User: The target is Exported protein, from Bordetella.

Target sequence: MLRPIATALFAMAALPAQSDPISIKPGQAAVLVSYYELRGCQALAAPRLRLTQTATLGKATVVGSKHTISASGHCGHINAPVAQVIYRADKTGRERISWETRFQTRGRAPETGSADIIVLP

Starting antibody Fv, numbered sequentially along each chain: VH: QVQLVQSGAEVKKPGSSVKVSCKASGYTFTDHSMHWVRQAPGQGLEWIGVISPYSGKTAYNQKFKGRATITADKSTSTAYMELSSLRSEDTAVYYCARARVDKTQVIFLLDVWGQGTLVTVSS VL: QIQLTQSPSSLSASVGDRVTITCSASSSLIQIYWYQQKPGKAPKAWIYKSFNLESGVPSRFSGSGSGTDYTLTISSLQPEDFATYYCQQIDGGDWTFGGGTKVEIK

The two are predicted to dock like this:
């Protein structure tokens, strides 16, 4: 018996969009994404972030830190290494920042991410 | 439909205790932490504490340590918050709220809230 | 414990106005969250991870900021935006809310 899967495809296409631009002014900074990774309830090293399209109207950097997070499921609060992409605006205009995320969990495929930035006068 | 339904309003005398229930439906109860937040009349939101329903592990705002007890019953998918030694300052709406889960990204969002339970403490 | 200071505590504005609400932290945060609350109702998740709109939140809303200073902006205020807005963070296991900003329509 043949069943169309159009509803699943449509739902997935709607979910990953962080399509709204981030509005920011020169001299301000924004955290575009913050990643962590667990095995069970044990924190692993943060996923590796690599910029694939960097800033031209400012500066994008990958930084590491450690934070207390509310871990998924039954783990409660844990301290975990966190990897972030931070954008610091300098010049007005529009641009896109893109990155690849490589996970510590073996066999987990890398993911790509992006953010649209509007730097207002 | 993810839903949190709380027990009804209560009127209490100073020095007594109150226990508010929060029944979860539409999701796996043990997959999300449950938080309790209160709001005094005309005031802002105040975090009380959290429970992991899977493990029973709790954490509390220091202001409420010794007076608040948060529990969960996996078999009924129900969380409870008990506040003892009530004072007039404890008059508030008490909310349960579910934490959003993301296995990869840092998220500190309370994405589903109960309707609230008014607790009035008066002589 | 980190303190969140929202400013202003209340404001009145006309339909179509640009409204900006600030949330300042006593120490640096990795991100912040926003909730909308209408009178007599539970808060609703509104903006997560500083910039991301919850499903159903109109595109006139946006979030910005990093470190200690964050904003929620409504680009063109609508009558349905009358509400109180709360910022929220977590540090060291303690969840802290700002004092709220009440937005009233003139």
């Amino acid at each position: 018996m043949l069943r169309p899967i159009a509803t699943a495809l449509f739902a997935m296409a709607a979910l990953p969009a962080q399509s709204d631009p981030i509005s920011i002014k020169p001299g301000q900074a924004a955290v575009l994404v913050s990643y962590y990774e667990l095995r069970g309830c044990q924190a692993l090293a943060a996923p590796r972030l690599r910029l694939t399209q960097t800033a031209t109207l400012g500066k994008a950097t990958v930084v590491g830190s450690k934070h207390t997070i509310s871990a998924s499921g039954h783990c409660g609060h844990i301290n975990a290494p966190v990897a972030q992409v931070i954008y610091r605006a300098d010049k007005t205009g529009r641009e896109r920042i893109s990155w690849e995320t490589r996970f510590q969990t073996r066999g987990r495929a890398p993911e790509t991410g992006s953010a649209d930035i509007i730097v207002l006068p | 439909q993810v839903q949190l339904v709380q027990s009804g309003a209560e009127v209490k005398k100073p020095g007594s205790s109150v226990k508010v229930s929060c029944k979860a439906s539409g999701y796996t109860f043990t997959d999300h932490s449950m938080h309790w937040v209160r709001q005094a009349p005309g005031q802002g939101l105040e975090w009380i504490g959290v429970i992991s329903p899977y493990s029973g592990k709790t954490a509390y705002n220091q202001k409420f340590k010794g007076r608040a007890t948060i529990t969960a019953d996996k078999s009924t998918s129900t969380a409870y918050m008990e506040l003892s030694s009530l004072r007039s300052e404890d008059t508030a709406v008490y909310y349960c709220a579910r934490a959003r889960v993301d296995k990869t990204q840092v998220i500190f969002l309370l994405d589903v809230w109960g309707q609230g339970t008014l607790v009035t403490v008066s002589s | 414990q980190i303190q969140l200071t929202q400013s202003p505590s209340s404001l009145s504005a006309s339909v179509g106005d640009r409204v900006t609400i600030t949330c300042s932290a006593s120490s640096s945060l990795i991100q912040i969250y926003w909730y909308q609350q209408k009178p007599g109702k539970a808060p609703k998740a509104w903006i997560y991870k500083s910039f991301n709109l919850e499903s159903g939140v109109p595109s006139r809303f946006s979030g910005s900021g990093s470190g200690t200073d964050y904003t929620l902006t409504i680009s063109s205020l609508q009558p349905e935006d009358f509400a109180t807005y709360y910022c929220q963070q977590i540090d060291g296991g303690d969840w802290t809310f700002g004092g709220g900003t009440k937005v009233e329509i003139k």

Reply: Every structure and binding outcome here is predicted by computation, and none is measured.

User: What happens with heavy-chain D102P and light-chain L53I?

Reply: Predicted binding is far weaker, so the starting design remains the incumbent. Heavy-chain Asp102, in CDR-H3, hydrogen-bonds through its backbone to target Tyr36, while light-chain Leu53 only grazes target Asp20. The variant cannot be placed reliably. Proline restricts the backbone and lacks an amide hydrogen, so it may disrupt the loop, though neither substitution is tested alone.

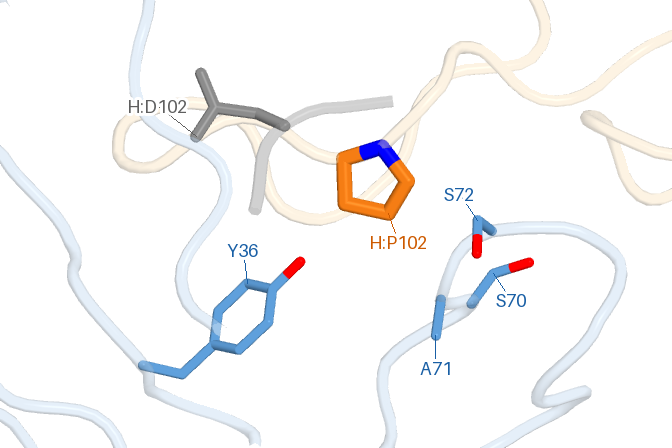
Heavy-chain D102P near target Tyr36 and Ala71, with the old side chain gray, the new one orange and target residues blue. Each close-up shows one of several predicted models, with close polar atoms joined by dashes; a bond that most other predictions lack is treated as absent in the text.

User: What about heavy-chain S55N and F108N?

Reply: This design outperforms the start in silico by a wide margin and becomes the incumbent. In CDR-H3, Phe108 rests against target Ile69 and Ser70, whereas Asn108 hydrogen-bonds to the backbone of target Thr68 and Ser70. In CDR-H2, position 55 loses a faint contact with target His74. An amide suits exposed backbone, making Asn108 the likelier, though unproven, contributor.

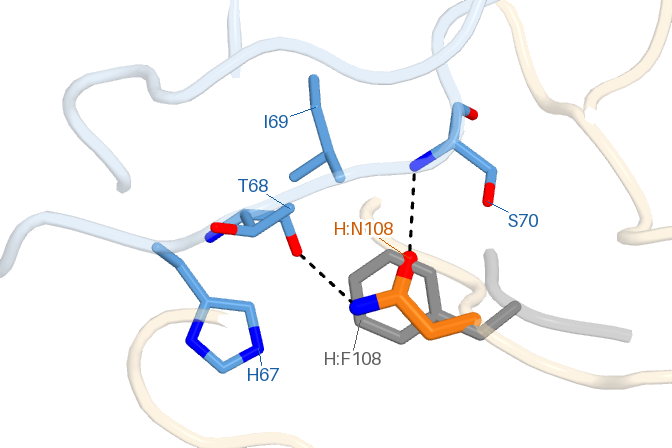
Heavy-chain F108N beside target Thr68, Ile69 and Ser70.

User: And heavy-chain N108R with light-chain G92P?

Reply: It badly underperforms the incumbent in silico. Heavy-chain Arg108 contacts and hydrogen-bonds to target His67, giving up asparagine's bonds to the target backbone. Pro92 in CDR-L3 loses glycine's slight contact with target Thr68. Arginine may be too long for this spot, and proline may also distort its loop.

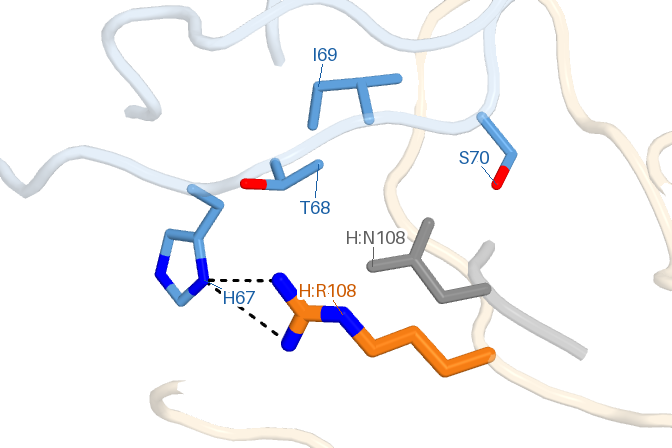
Heavy-chain N108R beside target His67, Thr68 and Ser70.

User: How do heavy-chain K103F and light-chain D91G fare?

Reply: Predicted binding is stronger, and both are carried forward. Heavy-chain Lys103 lies against target Ser72, while phenylalanine only skims that residue, Tyr36 and Gly73. Light-chain position 91 loses a marginal contact with target His67. The benefit may be indirect, since heavy-chain Asp102 gains a backbone-to-backbone hydrogen bond with target Ala71, and heavy-chain Ser52 bonds to the backbone of target His74.

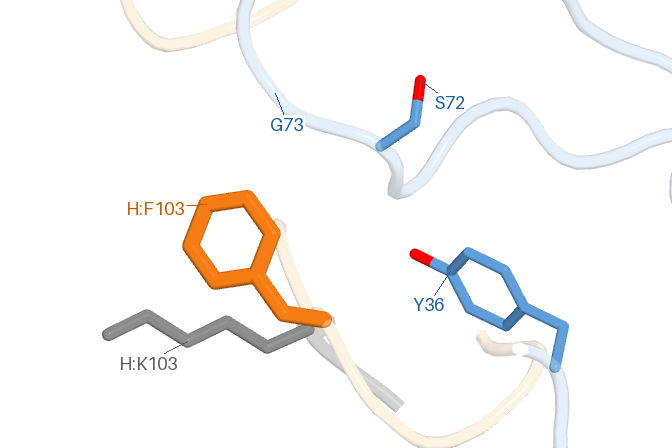
Heavy-chain K103F near target Tyr36, Ser72 and Gly73.

User: What comes of heavy-chain V106W and light-chain F51S?

Reply: They make predicted binding much weaker. In the incumbent, heavy-chain Val106 pairs its backbone with target Ser34 and nestles against Ser34, Ile69 and Val82, while Phe51 in CDR-L2 leans on target Ile22. No dependable pose emerges for the variant. Tryptophan may overfill valine's space, and serine may forfeit a hydrophobic contact.

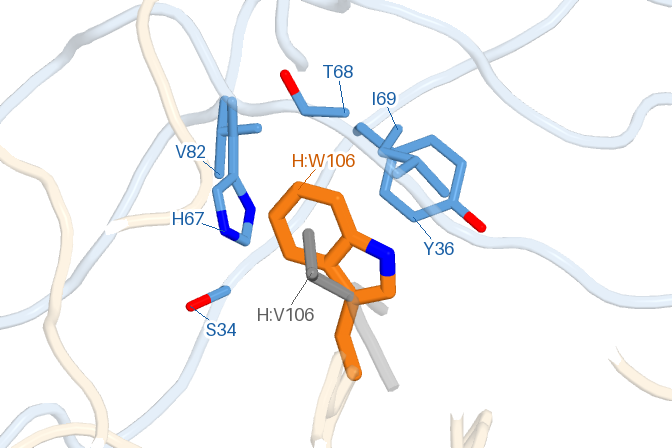
Heavy-chain V106W among target Ser34, Ile69 and Val82.

User: How about heavy-chain T104D with light-chain Q31S?

Reply: In silico, this design underperforms heavily. Heavy-chain Thr104 touches target Tyr35 and Phe103 and hydrogen-bonds to target Arg108. Aspartate preserves the backbone pairing with target Tyr36 and forms a salt bridge with that arginine, but loses the phenylalanine contact and sits near target Glu111. Repulsion may outweigh the bridge. Light-chain Arg18 also nears a like charge, target Lys25, and light-chain position 31 stops grazing target Ser34.

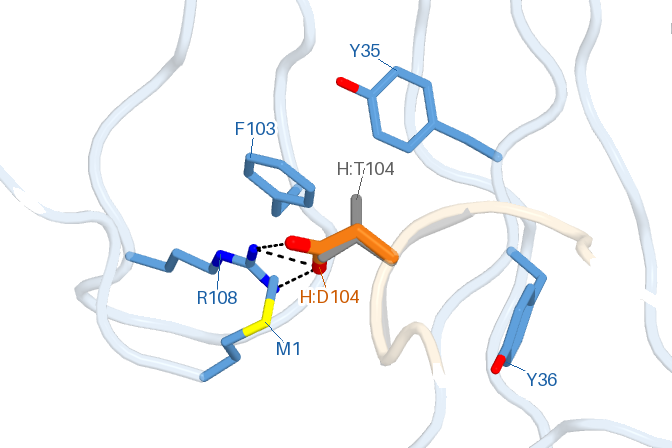
Heavy-chain T104D near target Tyr35, Tyr36, Phe103 and Arg108.

User: What do heavy-chain F103K and light-chain I90E do?

Reply: Predicted binding is weaker, and the incumbent stays. The restored heavy-chain lysine only brushes target Tyr36. Ile90 in CDR-L3 sits against target Thr68, which glutamate hardly reaches, and light-chain Trp95 loses its hydrogen bond to target His77. New light-chain bonds to target Ser34 and Gln28 apparently do not compensate, but either substitution could be responsible.

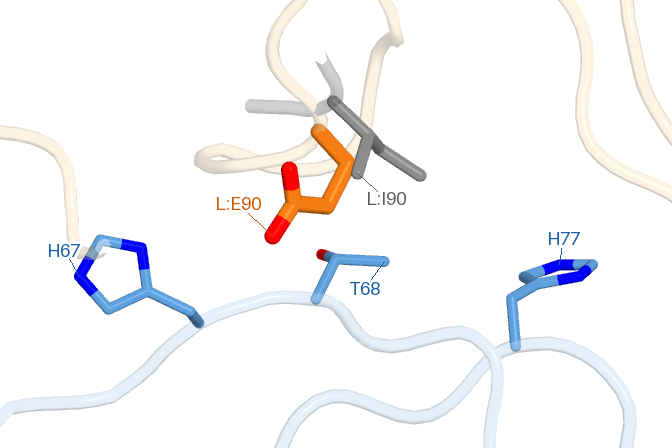
Light-chain I90E near target His67, Thr68 and His77.

User: And heavy-chain V101E together with V106Y?

Reply: The pair underperforms severely in silico. The incumbent's heavy-chain Val101 rests on target Gly73, and its Val106 fits against target Ile69 and Val82. The variant's placement is too uncertain to assign contacts. Plausibly, a charge and a large ring are poor replacements for compact nonpolar side chains.

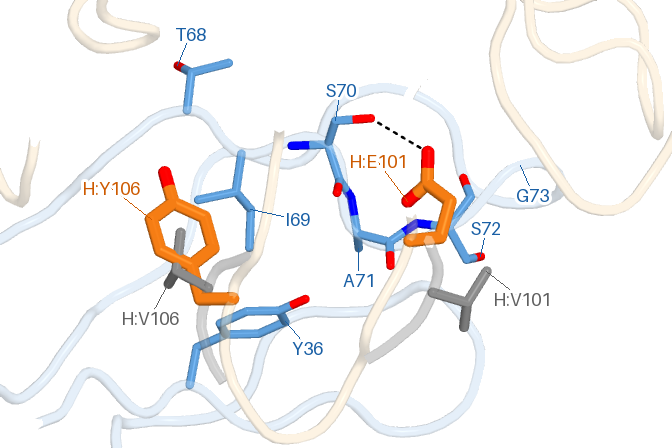
Heavy-chain V101E and V106Y near target Tyr36, Ile69 and Gly73.

User: What about heavy-chain Q105S and light-chain I30K?

Reply: Predicted binding is far weaker than the incumbent's. Heavy-chain Gln105 lies along target Tyr35, and Ile30 in CDR-L1 contacts target His67 and Gln84. Serine may be too short and lysine too polar to replace that packing, but without a trustworthy pose this remains a guess.

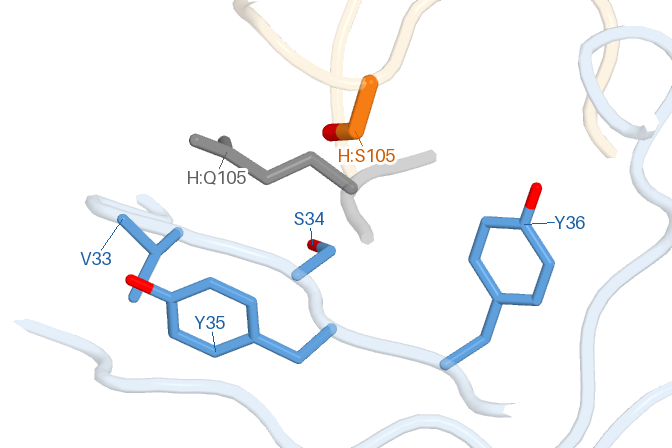
Heavy-chain Q105S, laid onto the earlier design's pose, near target Val33 and Tyr35.

User: How does a design with heavy-chain D102H and F103M compare?

Reply: It outperforms the incumbent in silico and replaces it. Heavy-chain His102 keeps aspartate's backbone bonds to target Tyr36 and Ala71, and Met103 is as peripheral as the phenylalanine, grazing target Tyr36 and Arg108. Heavy-chain Thr104 trades its contacts with target Tyr35 and Arg108 for packing and a hydrogen bond with target Glu111. That shift or the removal of a negative charge may help, but the contacts do not settle it.

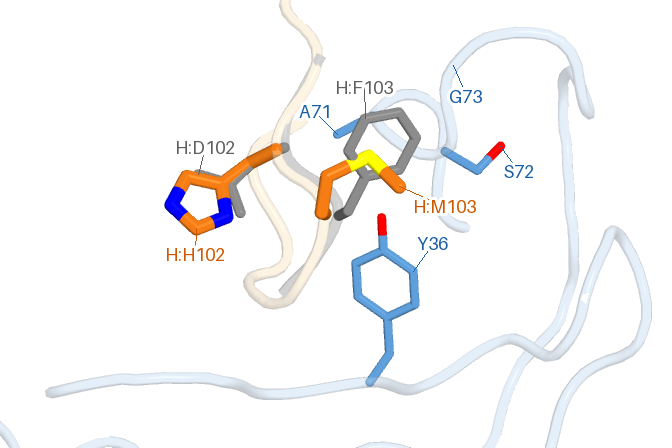
Heavy-chain D102H and F103M near target Tyr36, Ala71 and Ser72.

User: What follows from heavy-chain Q105Y and light-chain Q31S?

Reply: The result is much weaker predicted binding. Tyrosine touches target Val33 and Tyr35 just as the heavy-chain glutamine does, and light-chain position 31 loses only a faint contact with target Ser34, so local contacts explain little. Elsewhere, heavy-chain Thr104 returns to its previous partners and light-chain Trp95 loses its bond to target His77. The earlier design with Q31S also fares poorly, so the blame cannot be pinned on tyrosine.

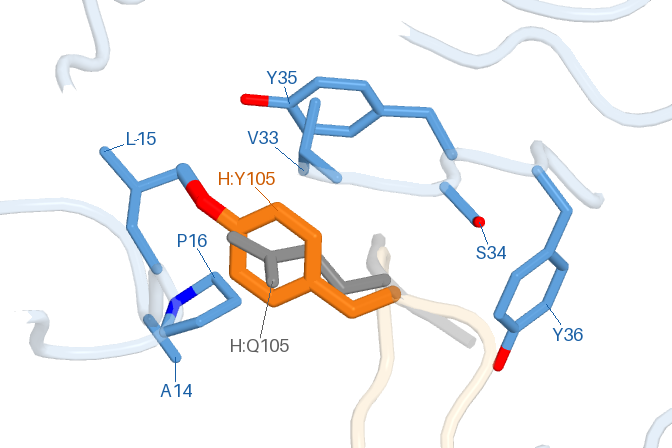
Heavy-chain Q105Y beside target Val33, Ser34 and Tyr35.

User: And heavy-chain H102D with light-chain I90E?

Reply: This design underperforms by a large margin in silico. Heavy-chain Asp102 holds its backbone bond to target Tyr36 but loses the one to Ala71, and light-chain Glu90 again loosens the contact with target Thr68. The bonds to target Glu111 and His77 also disappear. Aspartate does pair with target Ala71 in an earlier incumbent, so that loss seems to depend on context.

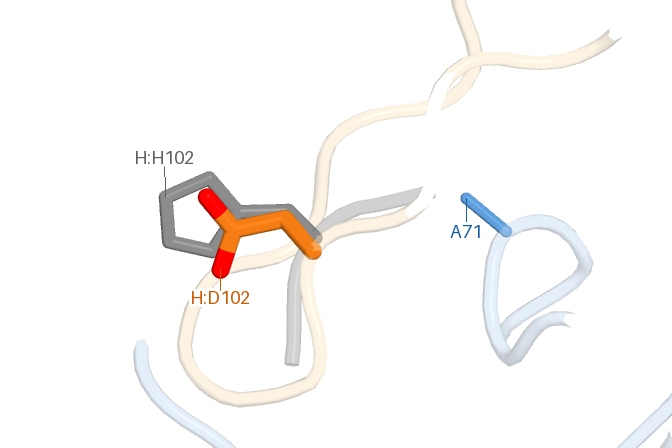
Heavy-chain H102D beside target Ala71.

User: What happens with heavy-chain D31K and H35Q?

Reply: Predicted binding becomes far weaker. In CDR-H1, position 31 switches its backbone pairing from target His74 to Gly73, while Gln35 loses histidine's hydrogen bond to target Ser70 and merely brushes His77. Heavy-chain His102 also lets go of target Ala71. The grip on this target loop appears to slip, through either substitution or both.

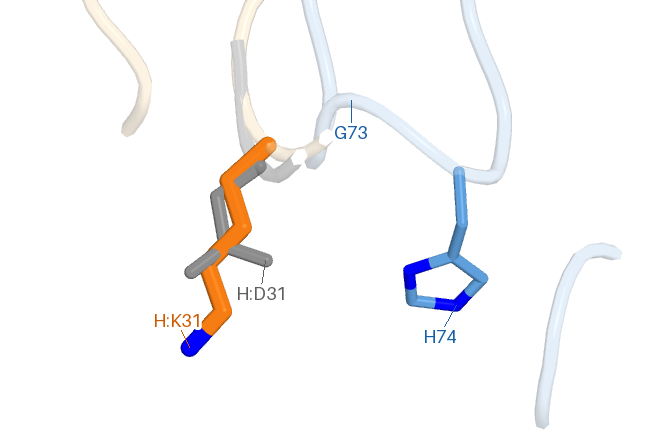
Heavy-chain D31K near target Gly73 and His74.

User: How do heavy-chain V106D and light-chain G93S fare?

Reply: Together they underperform sharply in silico. Heavy-chain Asp106 keeps valine's backbone pairing with target Ser34 and adds hydrogen bonds to Ser34 and His67, but no longer touches Val82. Burying a charge beside target Ile69 may cost more than those bonds return. Light-chain position 93 loses faint contacts with target Thr68 and His77, and heavy-chain His35 and Ser52 lose their hydrogen bonds to the target.

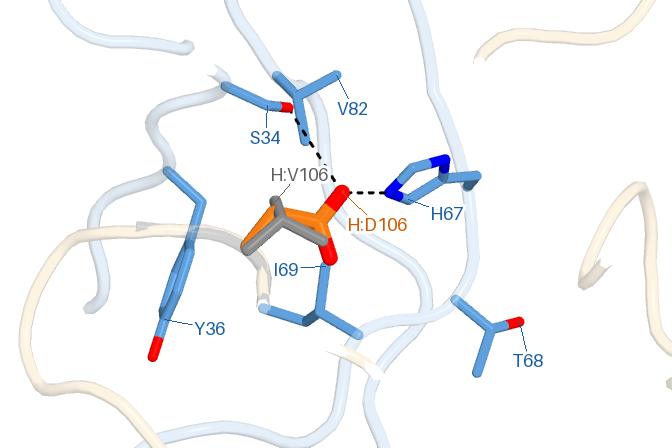
Heavy-chain V106D among target Ser34, His67, Ile69 and Val82.

User: What if heavy-chain D31K is paired with R100S?

Reply: Predicted binding is weaker than the incumbent's. Heavy-chain Lys31 lacks aspartate's backbone bond to target His74, only skimming it and Gly73. Heavy-chain position 100 stays at the fringe of target Ser70 and Ala71, and light-chain Trp95 loses its hold on target His77. The repeated loss of backbone pairing with target His74 casts suspicion on lysine, without isolating it.

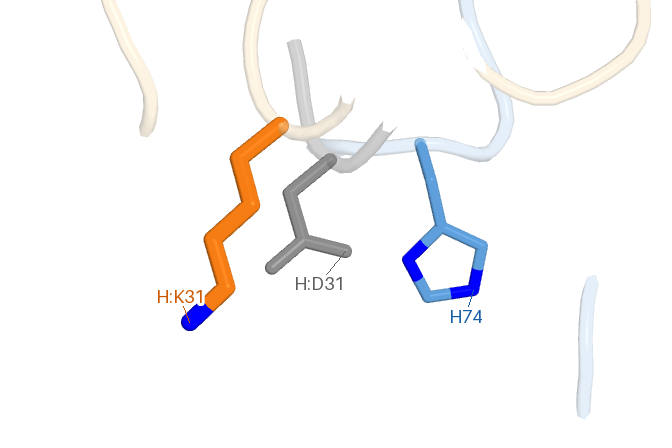
Heavy-chain D31K beside target His74.

User: Which design is best overall?

Reply: The one carrying heavy-chain S55N, D102H, K103M and F108N with light-chain D91G. Its predicted binding is far stronger than the starting design's.

Final sequence: VH: QVQLVQSGAEVKKPGSSVKVSCKASGYTFTDHSMHWVRQAPGQGLEWIGVISPYNGKTAYNQKFKGRATITADKSTSTAYMELSSLRSEDTAVYYCARARVHMTQVINLLDVWGQGTLVTVSS VL: QIQLTQSPSSLSASVGDRVTITCSASSSLIQIYWYQQKPGKAPKAWIYKSFNLESGVPSRFSGSGSGTDYTLTISSLQPEDFATYYCQQIGGGDWTFGGGTKVEIK

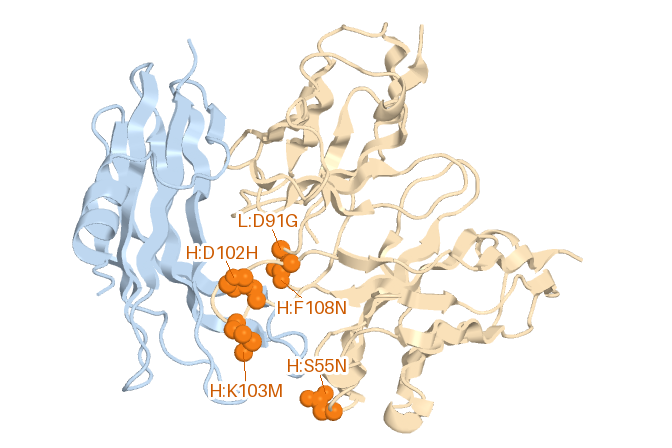
The whole final complex, with the target pale blue, the binder pale orange and side chains that differ from the start as orange spheres.

User: What does this target want from a binder?

Reply: The predictions favor a CDR-H3 that pairs its backbone with target Ser34, Tyr36 and Ala71. In the heavy chain, they prefer compact nonpolar valines at 101 and 106, histidine at 102, neutral threonine at 104, glutamine at 105 and a short amide at 108 for the backbone of target Thr68 and Ser70. Heavy-chain Asp31 and His35 hold target His74 and Ser70. The light chain supplies hydrophobic packing: Ile30 on target His67, Phe51 on target Ile22, Ile90 on target Thr68 and Trp95 on target His77.

The predictions disfavor large rings or aspartate at heavy-chain 106, acids at heavy-chain 101 and 104 or light-chain 90, and heavy-chain Lys31, Pro102 or Arg108. Because the substitutions come in pairs, each single-position preference is an inference.